The target is a RimI-like ribosomal protein S18 acetylase from Pseudomonadota, possibly a single domain of it: MTVRRLLPADAEAYRALMLEGYTRHPDAFTSTAAEREALPLSWWQKRLDASPTADQVVFGAFEGDALVGAAGLQFQAREKARHKADLFGMYVAPSARGGGHGQKLVDVLLDEAAAREGVRIVQLTVTEGNAAAQTLYERCGFKPFGVEPYAVALGDAYLSKVHMWCAVAALD

The starting binder is an antibody Fv, numbered sequentially along each chain: VH: QVQLVQSGAEVKKPGASVKVSCKAFGYTLTKYRMHWVRQAPGQGLEWVGWIGRFYGFTNYAQKFQGRVTMTRDTSISTAYMELSRLRSDDTAVYYCARGRTPSSFTDAFAYWGQGTMVTVSS VL: DIQMTQSPSSVSASVGDRVTIACRASQSIDNFVNWYQQRPGKAPQLLIYAASNLQSGVPSRFSGSGSGTDFTLTINSLQPEDFATYYCQQGYTDDYTFGGGTKLEIK

The two are predicted to dock like this:
């Protein structure tokens, strides 16, 4: 199992993996499979932009040549928020689960956030009740700081999200 | 001036453990990954693993998984690599190395320790 | 793991010669290859990063090129101090790998 930054050439594989994730776990993602399937390949390529200053980075976990997991960081552009990054789009295919791919992706993303100048914290959200995901993030050093009610509409119900954070630099 | 200074040579018997140190000068240890690379006598370079930035996450080559532990003590700006259950084919010079920039995207090893010879013999 | 295959394993050349060393990756790695020089009994030194970028302090007679799977290191006008072993290394995946090395001997 290897982990690396995804690049524009990985866009088709990344799109396929994430559409699988949106379809299998609509409760875990804010975006729907339909919304993301409608986007052109160029949108996916832009998400994987290779610039050192790109406002998003995505890492992939591989078994051989097969992309089996992905997760990303969104960096904040606004001056008062530049010290923050958001972890997003975490998915590991069922066939690769239990191999430590999720842990390694989060570890590498936190390490990547620590490398970005000025970034001091990483935040994420996880659907309330998703104990497996929350346990993974807690093991990686995240702590909960709030529950967002009515965070996601799913059918005629609403789901809450647990907000979590961790430091990636010394805090004053 | 960035400088990496390693501990002295070690002679060990098979089955023992060795812990090599790498003291960092001229930068903040937790801003960069620390890599470990080994070279058996007359052989090429082999990557062993890295310890990450702020939290010190670790990533090891598959061959060393379960036998290597990388740690650090930030109060003395020192990284460590411990290799257990030593075999004769672990005889090598062990180097610590740091990337050119903090970025993992172009993580080329610009700074190297002087190397630590570890000899495993019965 | 991504395998890095260097050729030749050794080369003999004279001062002033142009020498080219090849490195092939087992899959496309974009431009994420680095080159190192190692003199006998010394730690490696970085020469080239990201396929073609010259590290600070490295003489301009060294150059790198390539992308995808095929990469080269070129030494123009070989000097006596260039006697060493040269390694390529991929930085594309998080588990780095080195080529087997090329020993450059001065005739």
């Amino acid at each position: 199992m290897t982990v690396r930054r995804l690049l524009p050439a990985d866009a088709e594989a990344y799109r396929a993996l994430m559409l699988e994730g949106y379809t299998r776990h609509p409760d875990a993602f804010t975006s729907t499979a339909a919304e993301r399937e409608a986007l052109p390949l160029s949108w996916w390529q832009k998400r994987l932009d290779a610039s050192p200053t790109a406002d998003q980075v995505v890492f992939g976990a591989f078994e051989g040549d097969a992309l089996v997991g992905a997760a990303g960081l969104q960096f904040q552009a606004r001056e008062k928020a530049r010290h923050k990054a958001d972890l997003f789009g975490m998915y590991v295919a069922p066939s690769a689960r239990g191999g430590g791919h999720g842990q390694k992706l989060v570890d590498v993303l936190l390490d990547e956030a620590a490398a970005r100048e000025g970034v001091r914290i990483v935040q994420l959200t996880v659907t309330e009740g998703n104990a497996a995901a929350q346990t993974l993030y807690e093991r990686c050093g995240f702590k909960p700081f709030g529950v967002e009610p009515y965070a996601v509409a799913l059918g005629d119900a609403y789901l809450s999200k647990v907000h979590m954070w961790c430091a990636v630099a010394a805090l004053d | 001036q960035v400088q990496l200074v390693q501990s002295g040579a070690e002679v060990k018997k098979p089955g023992a453990s060795v812990k090599v140190s790498c003291k960092a000068f001229g930068y903040t240890l937790t801003k960069y990954r620390m890599h470990w690379v080994r070279q058996a006598p007359g052989q090429g370079l082999e990557w062993v693993g890295w310890i990450g930035r702020f939290y010190g996450f670790t990533n090891y080559a598959q061959k060393f998984q379960g036998r290597v532990t990388m740690t650090r003590d930030t109060s003395i700006s020192t990284a460590y690599m411990e290799l257990s259950r030593l075999r004769s084919d672990d005889t090598a010079v062990y180097y610590c190395a740091r990337g050119r920039t903090p970025s993992s995207f172009t993580d080329a090893f610009a700074y190297w320790g002087q190397g630590t010879m570890v000899t495993v013999s019965s | 793991d991504i395998q890095m295959t260097q050729s030749p394993s050794s080369v003999s050349a004279s001062v002033g010669d142009r020498v080219t060393i090849a490195c092939r990756a087992s899959q496309s790695i974009d431009n994420f290859v680095n080159w190192y020089q190692q003199r006998p009994g010394k730690a490696p030194q970085l020469l080239i990063y990201a396929a073609s970028n010259l590290q600070s302090g490295v003489p301009s007679r060294f150059s790198g090129s390539g992308s995808g799977t095929d990469f080269t290191l070129t030494i123009n006008s070989l000097q006596p101090e260039d006697f060493a072993t040269y390694y390529c290394q991929q930085g594309y995946t998080d588990d780095y790998t080195f080529g087997g090395g090329t020993k450059l001997e001065i005739k």

The site spans three parts of the target. The heavy chain meets a helix bearing K104, D107, L110 and D111, along with the C-terminal stretch from A167 to A170, while the light chain lies against the N-terminal segment from T2 to L7. All structures and binding outcomes here come from a predictive model, not from measurement. Each round tests a substitution on the working design, the best variant so far.

## Round 1: heavy G52E

Heavy G52, in CDR-H2, only grazes target D111. With glutamate here, predicted affinity falls sharply. The variant has no reliable pose, but a plausible reason is that the new side chain crowds the helix and brings negative charge close to D111.

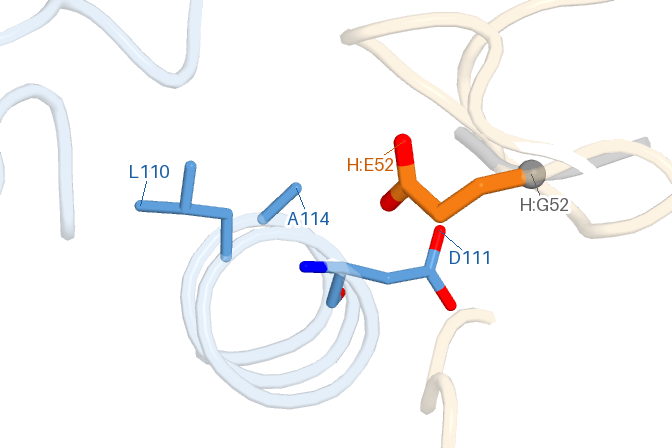
Heavy G52E overlaid on the working design's pose, with the old residue gray, the new one orange and target L110, D111 and A114 blue. The close-ups each come from a single predicted structure, whose polar contacts are dashed; some don't hold up in repeat predictions, and the text doesn't count them.

## Round 2: heavy R53Y

Heavy R53, in CDR-H2, holds target D111 through a salt bridge and backbone hydrogen bonds, and rests against D111, A114 and A115. The tyrosine variant is predicted to bind far worse. Its contacts are uncertain, though a neutral ring cannot replace the salt bridge, which probably matters.

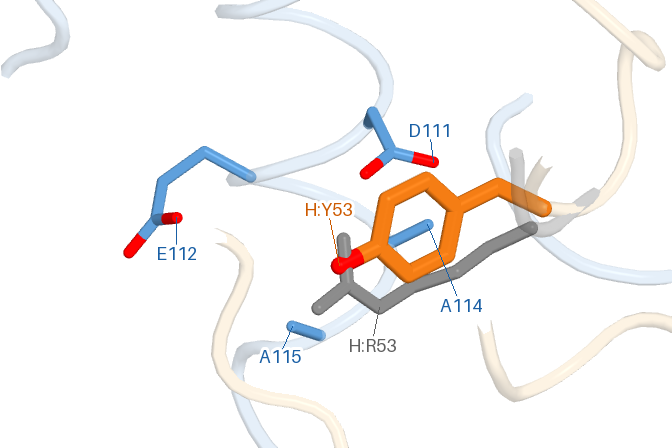
Heavy R53Y overlaid on the working design's pose, beside target D111, A114 and A115.

## Round 3: heavy F54V

The ring of heavy F54, also in CDR-H2, lies across target A167, V168, A169 and A170. Computed binding goes down steeply with valine, and no dependable pose emerges. Valine is hydrophobic too, but likely too short to cover this nonpolar stretch.

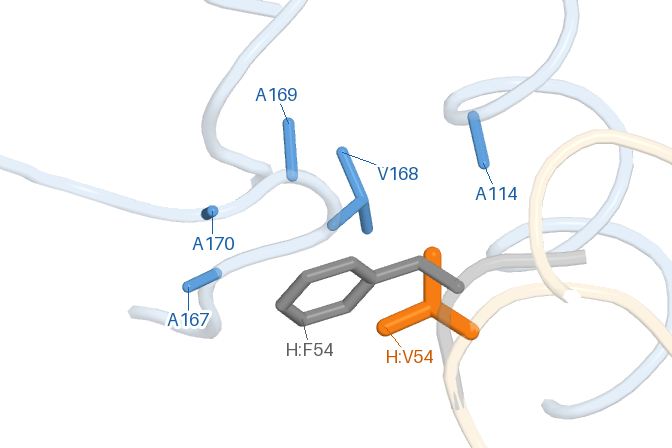
Heavy F54V with target A114 and A167 through A170.

## Round 4: heavy R53A

Alanine trims heavy R53, the partner of target D111, A114 and A115, to a methyl group. Predicted affinity decreases, and the binder cannot be placed with confidence. Losing both the charge and most of the packing surface is the likely cost.

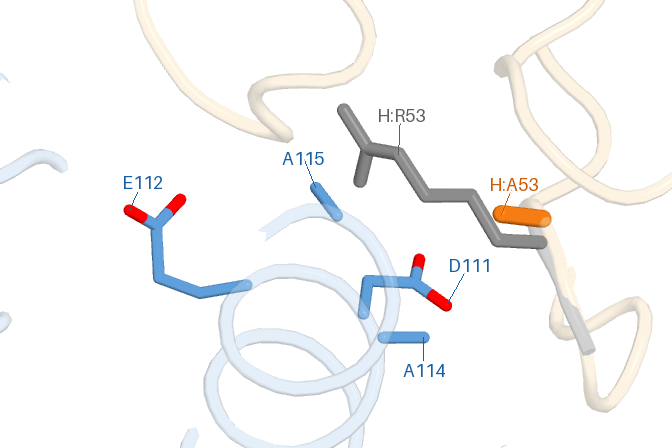
Heavy R53A facing target D111, E112, A114 and A115.

## Round 5: light Y92Q

In CDR-L3, light Y92 leans on target R4 and hydrogen bonds to it. Glutamine brings a large fall in predicted affinity and leaves the pose unresolved. Since glutamine can still form hydrogen bonds, the result suggests that tyrosine's ring or reach is important.

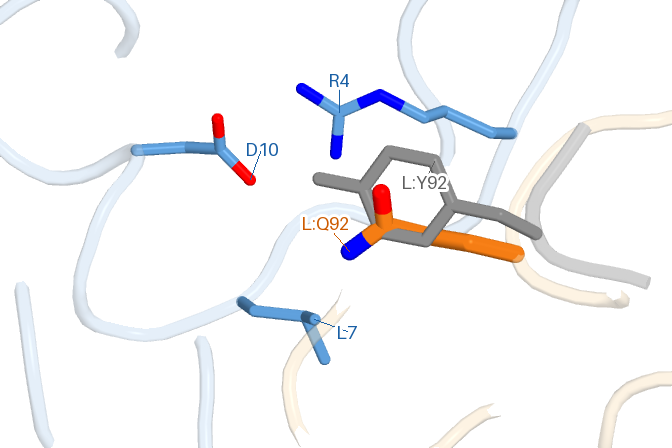
Light Y92Q near target R4, L7 and D10.

## Round 6: light T93V

Light T93, next along CDR-L3, also sits against target R4. Valine keeps nearly the same shape, exchanging a hydroxyl for a methyl. The variant is predicted to bind much worse, with no trustworthy pose. The hydroxyl may matter, but threonine's packing contact does not explain so large a loss.

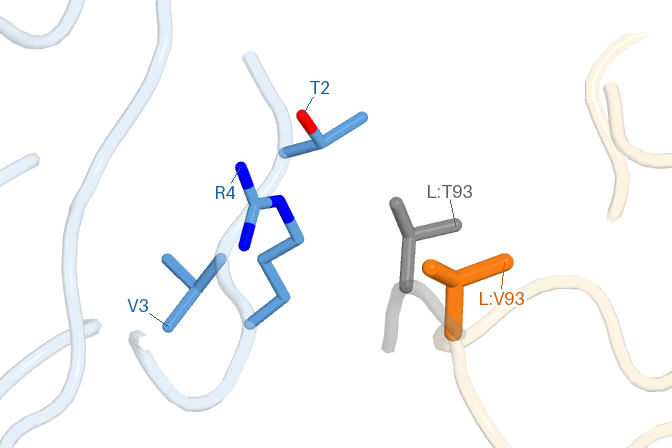
Light T93V alongside target T2, V3 and R4.

## Round 7: light Y92M

Flexible, nonpolar methionine replaces light Y92, which both touches and hydrogen bonds to target R4. Computed binding goes down, though less than with glutamine. The new contacts are unclear; perhaps methionine partly mimics the ring's packing while lacking the hydroxyl's bond.

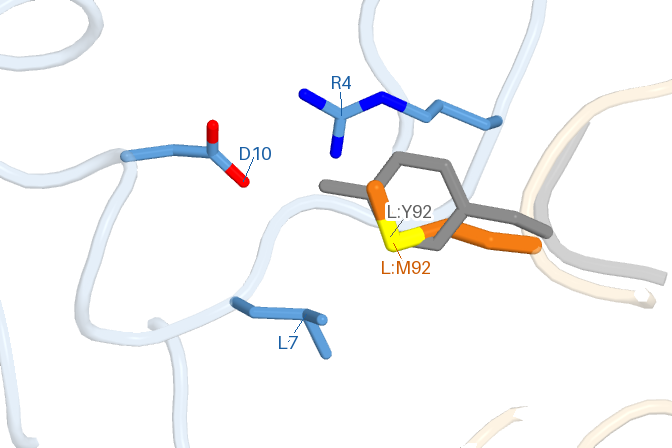
Light Y92M with target R4, L7 and D10.

## Round 8: heavy F57K

Heavy F57, in CDR-H2, presses against target D107 and L110 on the helix. With lysine, predicted affinity decreases greatly and the pose becomes uncertain. Lysine could in principle pair with D107, but this patch seems to favor a broad nonpolar face.

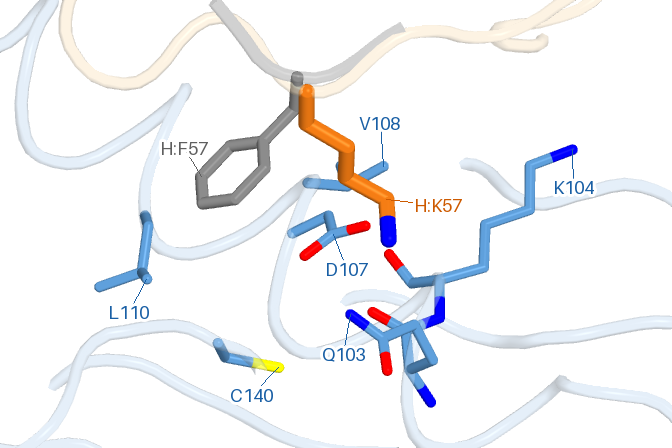
Heavy F57K overlaid on the working design's pose, near target K104, D107 and L110.

## Round 9: light T93P

Proline takes the place of light T93, which rests on target R4. Predicted affinity falls a long way, and there is no firm pose to inspect. Proline restricts the backbone and removes its NH, so it may distort CDR-L3. Like valine, it also lacks the hydroxyl.

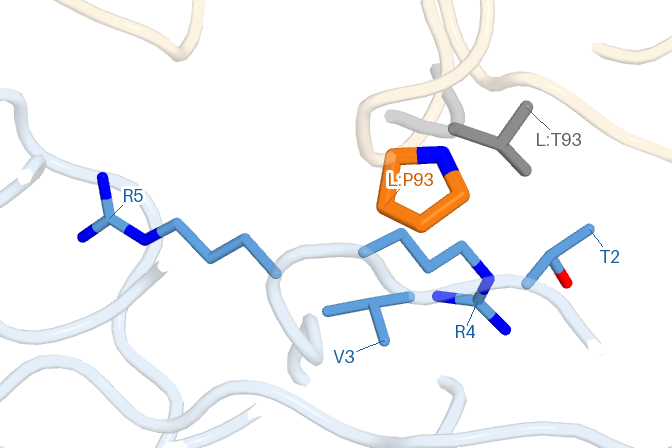
Light T93P overlaid on the working design's pose, beside target T2 through R5.

## Round 10: heavy R53M

Heavy R53 pairs with target D111 and lies against A114 and A115; methionine offers much of its length without its charge. Computed binding goes down sharply, leaving no convincing pose. Aromatic, small and long neutral residues all trail arginine, which points to its charged, hydrogen-bonding tip.

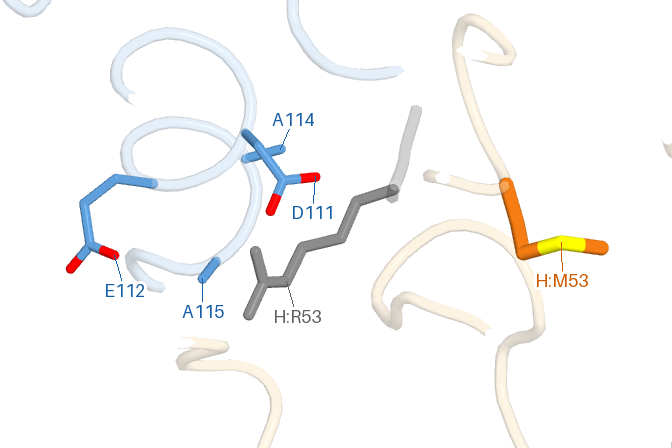
Heavy R53M overlaid on the working design's pose, with target D111, A114 and A115.

## Round 11: heavy R33N

From CDR-H1, heavy R33 makes a second salt bridge to target D111. The asparagine variant is predicted to bind far worse, and its placement is unreliable. Short, neutral asparagine presumably cannot stand in for that charge pair. The starting sequence remains the working design.

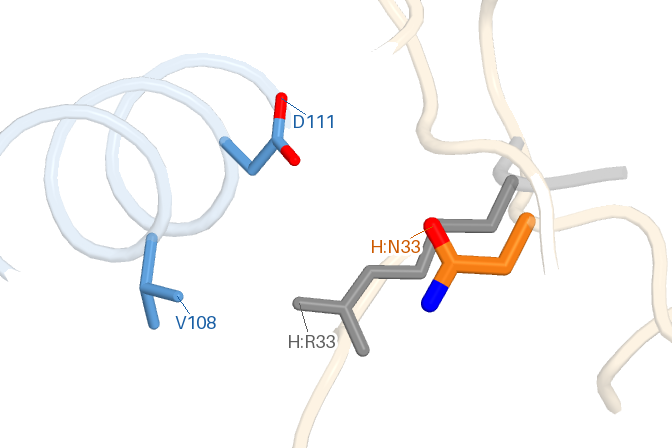
Heavy R33N near target V108 and D111.

## Round 12: light D94N

Light D94, in CDR-L3, touches target V3 and shares a backbone-to-backbone hydrogen bond with it. With asparagine, predicted affinity rises sharply, and the substitution joins the working design. Light N94 keeps that bond and, in place of the packing, adds another to the V3 backbone, while light D95 loses contact with target T2. The gain may arise because an amide can donate a hydrogen bond where a carboxylate cannot, or because this spot disfavors negative charge.

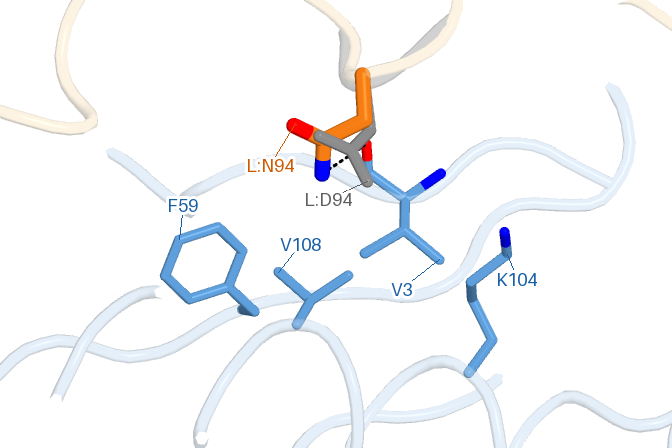
Light D94N among target V3, F59, K104 and V108.

## Round 13: heavy G52Q

Glutamine puts a neutral side chain on heavy G52, which just brushes target D111. Predicted affinity decreases steeply, with no settled pose. Because glutamate and glutamine both cost so much, lack of room is a likelier explanation than charge alone.

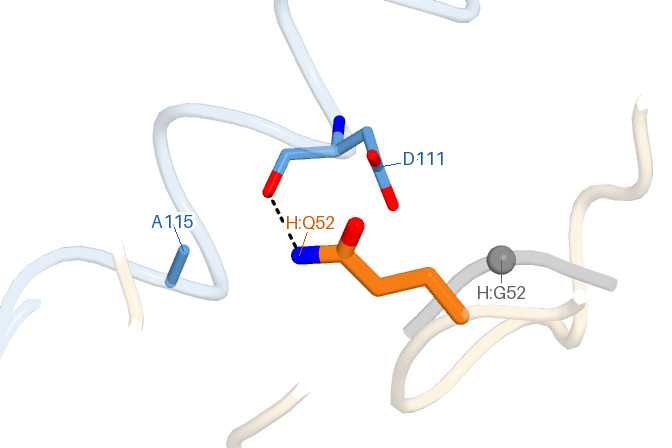
Heavy G52Q beside target D111 and A115.

## Round 14: heavy R53A

Alanine is tested again, now alongside light N94, where heavy R53 still bridges to target D111 and contacts A114 and A115. Computed binding goes far down, and the pose is again doubtful. The light-chain change apparently does not make this arginine dispensable.

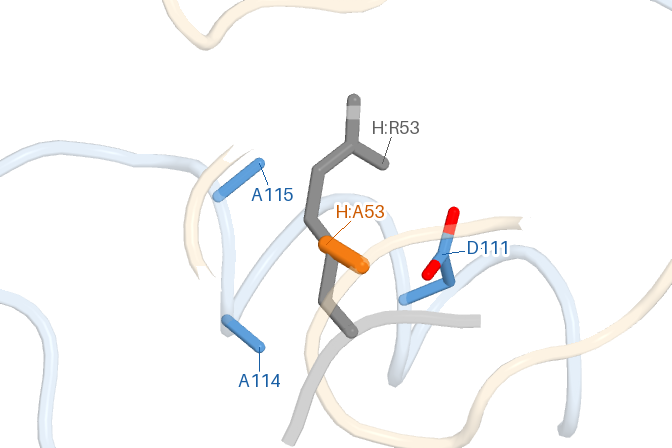
Heavy R53A with target D111, A114 and A115.

## Round 15: heavy Y55R

Heavy Y55, in CDR-H2, nestles against target L110 and A167 and hydrogen bonds to the A167 backbone. The arginine variant is predicted to bind better and becomes the working design. Heavy R55 bonds to the backbones of both C140 and A167, and its packing shifts to V168. Arginine's length and multiple donors probably help it span two backbone carbonyls.

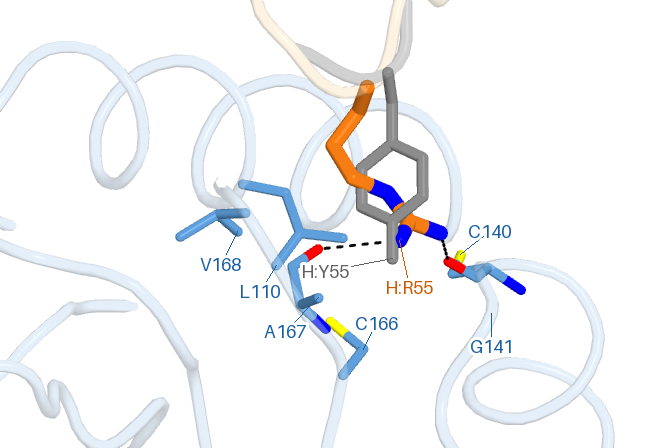
Heavy Y55R among target L110, C140, A167 and V168.

## Round 16: light N94L

Light N94 hydrogen bonds to the backbone of target V3 through both its main chain and its side chain. With leucine, predicted affinity increases, so the substitution is kept. Light L94 retains the main-chain bond and trades the other for contact with target V108. Hydrophobic packing seems worth more here than the extra bond, and both replacements for aspartate fit the idea that shedding its charge helps.

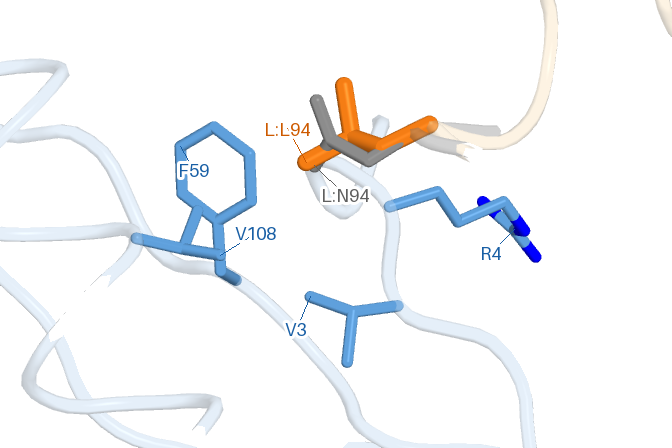
Light N94L with target V3, F59 and V108.

## The final design

The best design overall carries heavy Y55R/light D94L relative to the start and is predicted to bind far better: VH: QVQLVQSGAEVKKPGASVKVSCKAFGYTLTKYRMHWVRQAPGQGLEWVGWIGRFRGFTNYAQKFQGRVTMTRDTSISTAYMELSRLRSDDTAVYYCARGRTPSSFTDAFAYWGQGTMVTVSS VL: DIQMTQSPSSVSASVGDRVTIACRASQSIDNFVNWYQQRPGKAPQLLIYAASNLQSGVPSRFSGSGSGTDFTLTINSLQPEDFATYYCQQGYTLDYTFGGGTKLEIK

Its interface is modelled with confidence. Light D95 now forms a salt bridge with target K104, and light T93 touches T2 as well as R4. The starting hydrogen bond between heavy S104 and target E112 is absent.

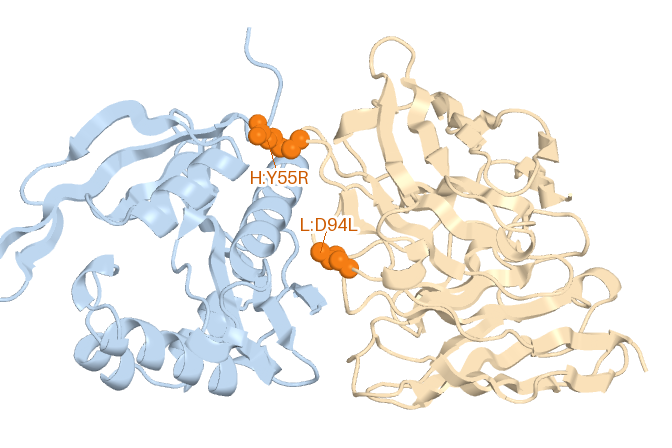
The whole final complex, with the target pale blue, the binder pale orange and the side chains of heavy R55 and light L94 as orange spheres.

## What the target wants

The predictions favor two arginines, heavy R33 and R53, converging on target D111. They also favor aromatic rings at heavy F54, over the target's C-terminal stretch, and heavy F57, against the helix. At heavy 55, a long hydrogen-bond donor that reaches the target backbone is preferred to tyrosine.

Along the target's N-terminal strand, the predictions favor light Y92 and T93 against R4. Light 94 does best as a hydrophobic residue that keeps the backbone bond to target V3 while reaching V108.

The changes to avoid, as far as computed binding shows, are adding bulk at heavy G52, neutralizing either partner of D111, removing the rings at heavy 54, heavy 57 or light 92, and putting valine or proline at light 93.